The starting design is a 78-residue helical minibinder that lays its first two helices against an FCP1 homology domain-containing protein from an Opitutae bacterium. All structures and binding effects here are model predictions, not experimental findings.

Target: MGKLVTFDFDDTLTLPIKDAEGFWVSGGSVPNEKTIATMKEISARGHEIAIVTSRICTEGSKSRINMFVMEHELPVERDTMFTNKEWKADVLEEMGSVLHFDDDKEELERIEAKGISVVEVPHPPGPRR

Starting binder: MSRRDRRSLRALRTLFEILADPPSEEETEESAERASAIFEMMIDLYGPPKDPELARAREEVRREFREILRRLLARSRR

Backbone model:
């Protein structure tokens, strides 16, 4: 019997694209290979994976995330959960998540207060100057 | 230990349980190496411990994880 492990999308499963000088290139991202590898190993051991994002649930965001899931063969079986700019902690508690990956320190504090273990994914550098 | 340090240990403990559960009847050296690599990568995300108590606790978790993987491998070889 598996457990539920959850992942944020932006800046957790993705990383910003950087130019040769180390600055963000607007409008794109690359896969976060370390986080994706972790997700795949957790799934290979029989646990369920879900993506939980604070994005507003638009057709564009659904399409973006679904295409990413397909392109990188992410082992997710549930549809992405969108909190529409609300905090994730109550949703994660209701879902039964036991471990959550996210880059947002304020989210992590709230989630941990519910008794859910959290992994802080390194925060990407700020936008180009 | 700080609150952040305790948080990191709980995360590593949870990850340990997730990676060691359920036991696979077909735990191979390759699957054990993948699990160990993921576990070490998570430790590296938290960086080197500055608190000696954290350093000791982290080493204890690491040792326990490696022991479980060895037991799973030995069971699969029988």
């Amino acid at each position: 019997m598996g457990k539920l492990v959850t992942f944020d999308f932006d800046d957790t499963l993705t990383l910003p694209i950087k130019d040769a000088e180390g600055f963000w290139v607007s409008g794109g991202s690359v896969p976060n290979e370390k986080t994706i590898a972790t997700m795949k190993e957790i799934s290979a051991r029989g646990h369920e994976i879900a993506i939980v994002t604070s994005r507003i649930c638009t057709e564009g965001s659904k399409s973006r995330i679904n295409m990413f899931v397909m392109e990188h063969e992410l082992p997710v079986e549930r549809d992405t959960m969108f909190t529409n700019k609300e905090w994730k902690a109550d949703v994660l508690e209701e879902m039964g998540s036991v471990l959550h990956f996210d880059d947002d320190k304020e989210e992590l504090e709230r989630i941990e207060a519910k008794g859910i273990s959290v992994v802080e994914v390194p925060h990407p550098p700020g936008p180009r100057r | 230990m700080s609150r952040r340090d305790r948080r990191s240990l709980r995360a590593l403990r949870t990850l340990f349980e997730i990676l060691a559960d359920p036991p696979s009847e077909e735990e191979t050296e390759e699957s054990a190496e993948r699990a160990s690599a993921i576990f070490e990568m998570m430790i590296d995300l938290y960086g080197p411990p500055k608190d000696p108590e954290l350093a000791r606790a982290r080493e204890e978790v690491r040792r326990e994880f490696r022991e479980i993987l060895r037991r799973l491998l030995a069971r699969s070889r029988r």

Helix 1 runs from target E112 across L99 toward H47, while helix 2 covers target T38, F101 and V119. Residues not marked as the target's are the binder's. Each step is compared with the parent, the best design so far.

Step 1 is R4Y+L19V+A32L. R4 pairs with target E120, L19 packs against target R45, and A32 grazes it. The result is a predicted loss. Y4 trades the salt bridge for packing, V19 keeps only a backbone hydrogen bond, and L32 makes no lasting contact. Either lost interaction could matter.

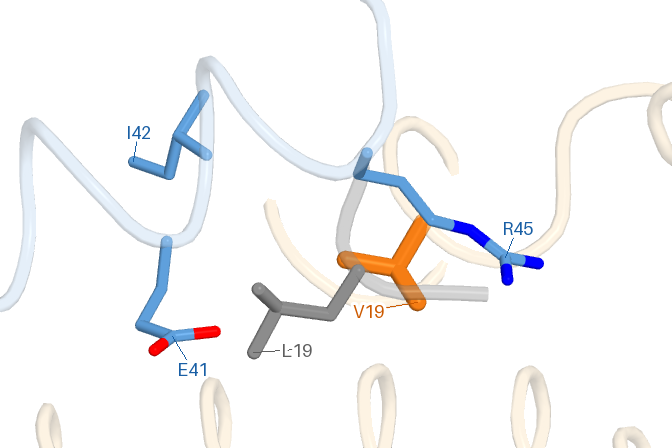
L19V near target E41, I42 and R45, with the old side chain gray, the new one orange and target residues blue. Here and below, any dashes link polar atoms that lie close in one sampled model; the text counts only contacts that most of the models share.

Step 2 tries A35S+M41K+M42Y. A35 brushes target E41 and R45, M41 rests on target K34, and M42 on target F101 and V119. Predicted affinity decreases. S35 and Y42 add hydrogen bonds, but K41 nearly leaves target K34, so lost packing and like-charge repulsion may outweigh them.

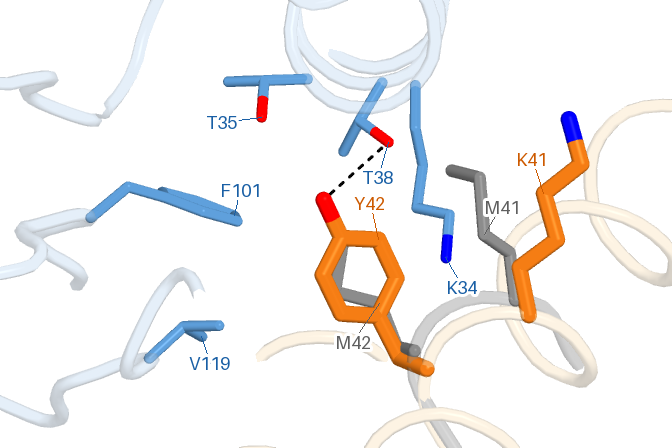
M42Y and M41K with target K34, T38, F101 and V119.

Step 3, I38W, replaces a side chain lying on target A37, T38 and E41. It is expected to hurt. Tryptophan loses target A37, suggesting that a compact side chain fits this helix surface better.

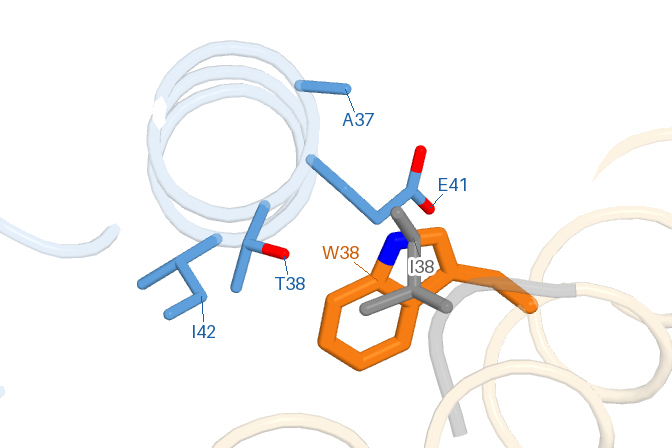
I38W beside target A37, T38 and E41.

Step 4 combines L19Q+D21Y+L45F. L19 lies on target R45, D21 pairs with target K3, and L45 touches target P122. The set is computed to be unfavorable. F45 adds target K34, F101 and V119, but Q19 only hydrogen-bonds to target R45 and Y21 finds no partner, which may cost more.

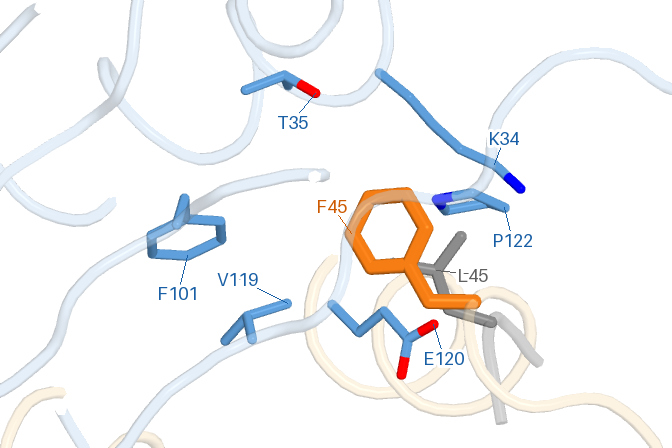
L45F among target K34, F101, V119 and P122.

Step 5 is I18N. I18 nestles among target I42, H47 and L99 and hydrogen-bonds to H47 through the backbone. Predicted affinity drops sharply, and the binder has no reliable placement. A polar amide is probably a poor substitute in this largely hydrophobic patch.

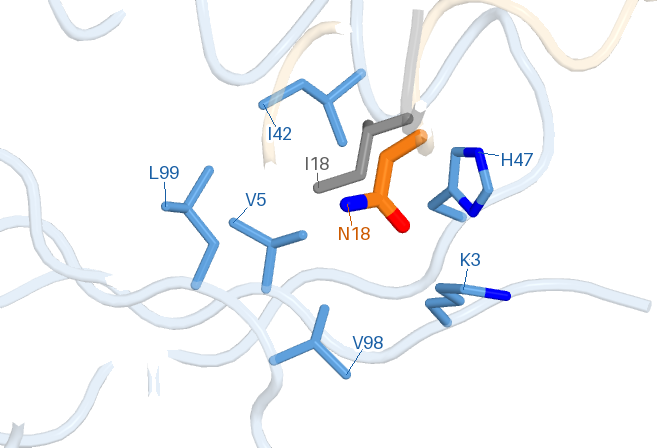
I18N overlaid on the parent's pose, near target I42, H47 and L99.

Step 6, R10K+I18Y+M42Q, alters the salt bridge to target E112, that same patch, and the packing on target F101 and V119. It is predicted to weaken binding. K10 loses the bridge, Y18 shifts toward target K3 and V98 without the backbone hydrogen bond, and Q42 loses target F101. Any of these could be responsible.

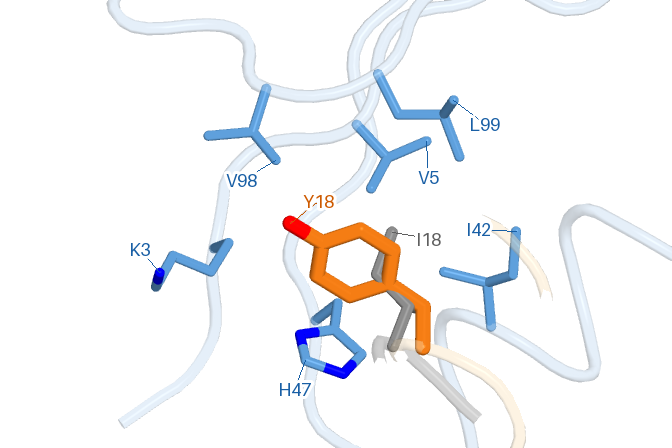
I18Y with target K3, I42, H47, V98 and L99.

Step 7 makes M42W alone, at the methionine covering target F101 and V119. This is a predicted gain and becomes the parent. W42 keeps both contacts and also packs on and hydrogen-bonds to target T38, while A11 settles onto target V119. The broad indole, with its NH donor, seems to suit a hydrophobic surface with a polar edge. Tyrosine made similar contacts in step 2, where its companions may have masked a benefit.

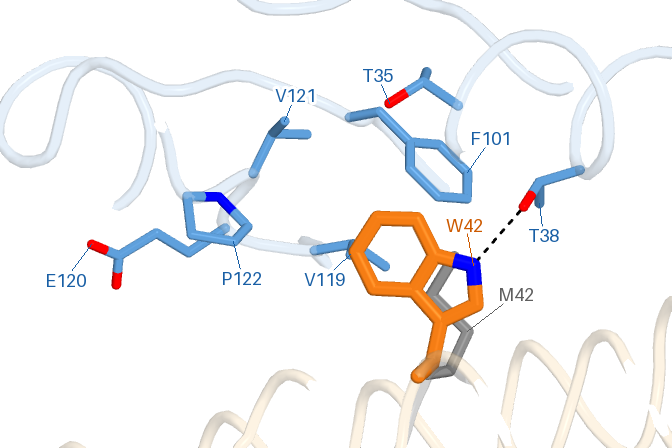
M42W against target T38, F101 and V119.

Step 8 is T14F. T14 touches target L99 and S117 and hydrogen-bonds to the serine. The swap is computed to be unfavorable. F14 additionally reaches target V98 but has no hydroxyl, so the hydrogen bond appears to be worth more than extra bulk.

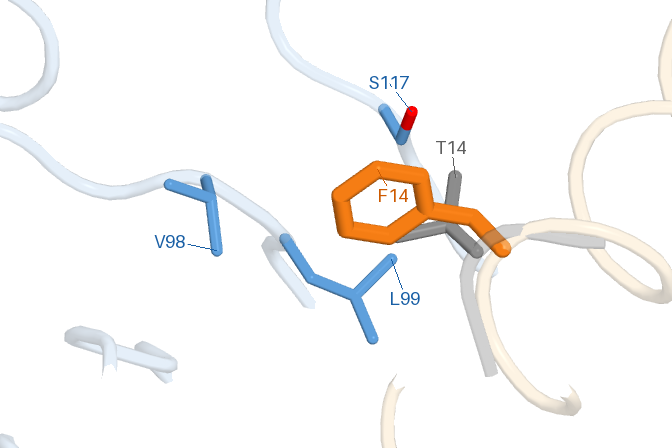
T14F near target V98, L99 and S117.

Step 9 tries R4E+R7M+D51S. In this parent R4 and D51 have no stable target contact, while R7 packs on target E112 and V118 and pairs with E112. Predicted affinity is essentially unchanged, and the parent stays. M7 preserves the packing without the charge, hinting that this salt bridge is dispensable.

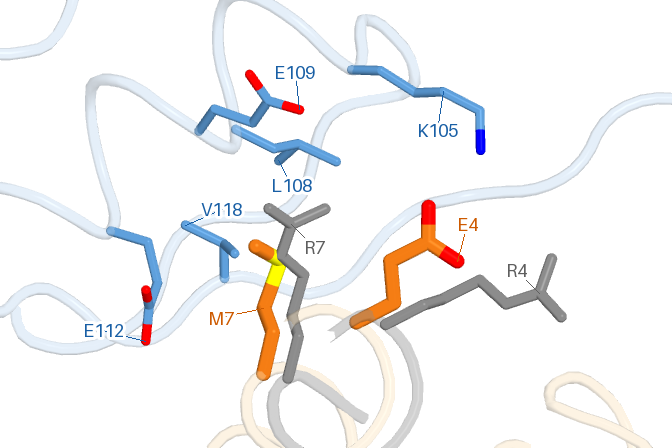
R7M and R4E with target K105, E112 and V118.

Step 10 is A11S+P22D+W42S. A11 sits on target V119, P22 skims target R45, and W42 spans target T38, F101 and V119. Together they are expected to hurt. S11 gains a hydrogen bond to the backbone of target V118, but S42 hardly reaches V119. Removing the indole is the likeliest cause.

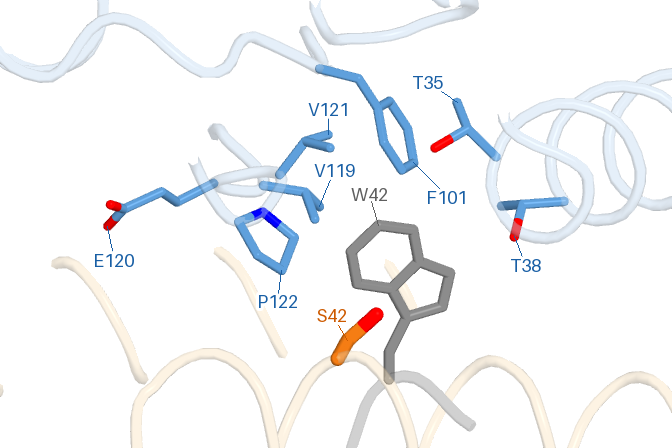
W42S by target T38, F101 and V119.

Step 11, W42L, changes only that tryptophan. A large predicted loss follows. L42 retains just target V119, and the contacts of A11, L19 and L45 that arrived with W42 disappear. Hydrophobicity alone apparently cannot replace the ring's reach and hydrogen bond, though the contacts do not explain why this fares worse than the serine variant.

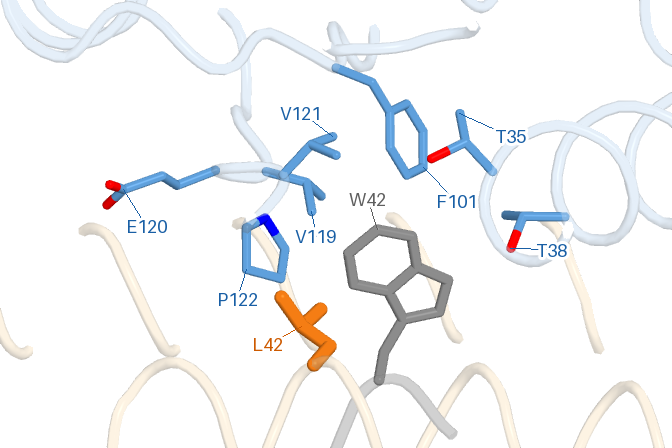
W42L by target T38, F101 and V119.

Step 12 combines R4E+I18L+P49A. Of the old residues, only I18 holds the target, at I42, H47 and L99. Predicted affinity increases, and all three substitutions carry forward. L18 keeps target H47 and L99 and adds K3 and V5, while L15 takes over target I42. With E4 and A49 off the interface, a better leucine fit is plausible but not isolated.

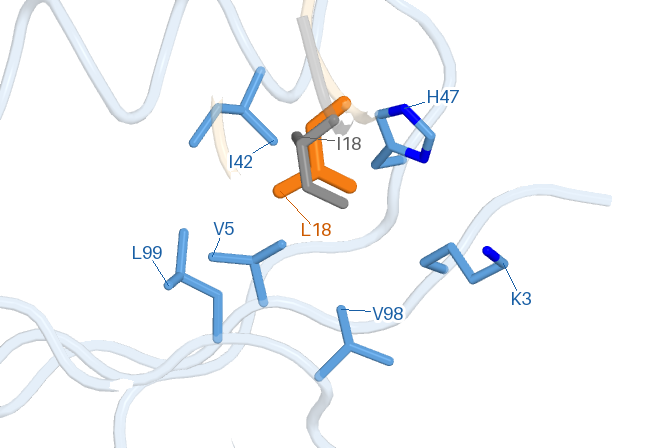
I18L among target K3, V5, I42, H47 and L99.

Step 13 is R7M+D21S+P22S. R7 engages target E112 and V118, D21 now leans on target H47, and P22 grazes target R45. The combination is predicted to strengthen binding and is kept. M7 still packs on target E112, S22 remains peripheral, and S21 hydrogen-bonds to target H47 and, through backbone, R45. Those loop bonds may supply the gain, since R7M belonged to a neutral set earlier.

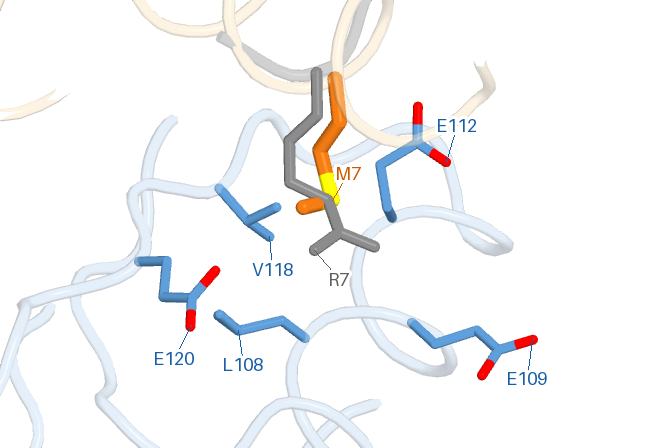
R7M near target E109, E112 and V118.

Step 14, F16A, trims a residue with no persistent target contact. It is computed to be favorable and joins the parent. A16 makes no contact either, but neighboring L15 now reaches target L99. Helix 1 may seat differently, although the contacts offer little explanation.

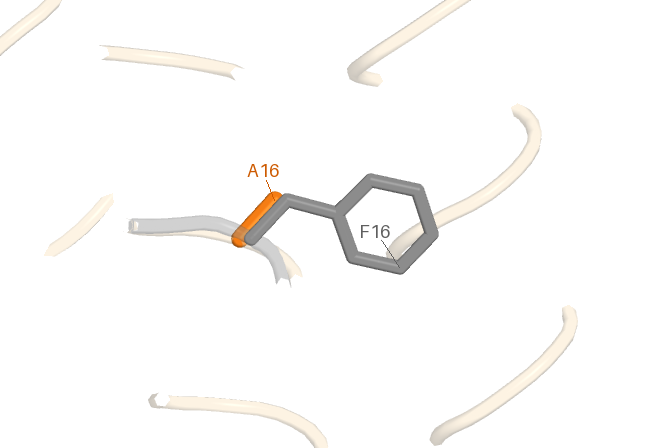
F16A, with no target residue close enough to show.

Step 15 tries R10D+A20N+L69K. R10 pairs with target E112 and hydrogen-bonds to the backbone of target G115, while A20 and L69 only brush target R45. Predicted affinity falls steeply. D10 loses both interactions and brings negative charge near the glutamate, making it the main suspect, though K69 might also disturb the binder's fold.

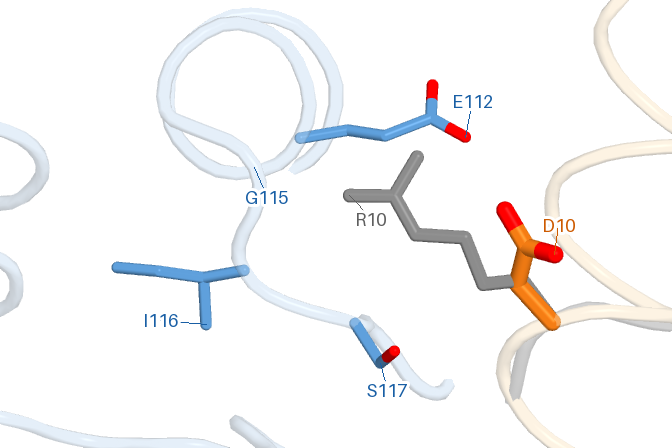
R10D near target E112, G115 and S117.

Step 16 is R3Y+R10L+L18R. Both arginines pair with target E112, R3 also holds target E109, and L18 fills the patch around target V5 and L99. The set is predicted to weaken binding severely, leaving no dependable pose. Removing those salt bridges while pushing a charge into a hydrophobic site probably undermines both ends of helix 1.

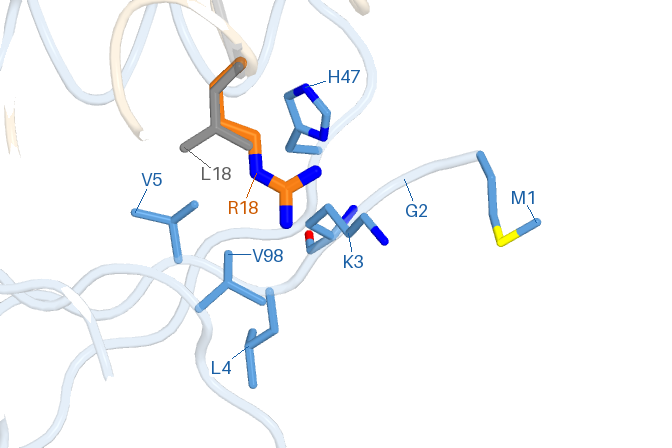
L18R overlaid on the parent's pose, near target K3, V5 and H47.

The best design comes from step 14 and carries R4E+R7M+F16A+I18L+D21S+P22S+M42W+P49A. It has a confidently modelled interface and a large predicted gain over the start.

Final binder: MSREDRMSLRALRTLAELLASSPSEEETEESAERASAIFEMWIDLYGPAKDPELARAREEVRREFREILRRLLARSRR

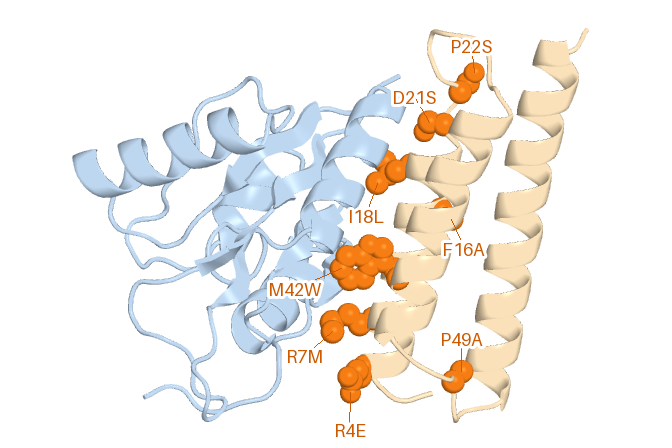
The final complex, with the target pale blue, the binder pale orange and substituted side chains as orange spheres.

For this target, the predictions favor tryptophan at binder position 42, covering target F101 and V119 while hydrogen-bonding to T38, and an aliphatic residue such as leucine at 18, against target V5, H47 and L99. Compact side chains suit 14 and 38: threonine to bond with target S117, and isoleucine to lie along the target helix. On evidence from combined substitutions, they also favor arginine at 10 facing target E112 and serine at 21 beside target H47. Position 16, off the interface, does better with alanine than phenylalanine. Avoid polar or charged residues at 18, smaller side chains at 42, bulky aromatics at 14 or 38, and an acid at 10.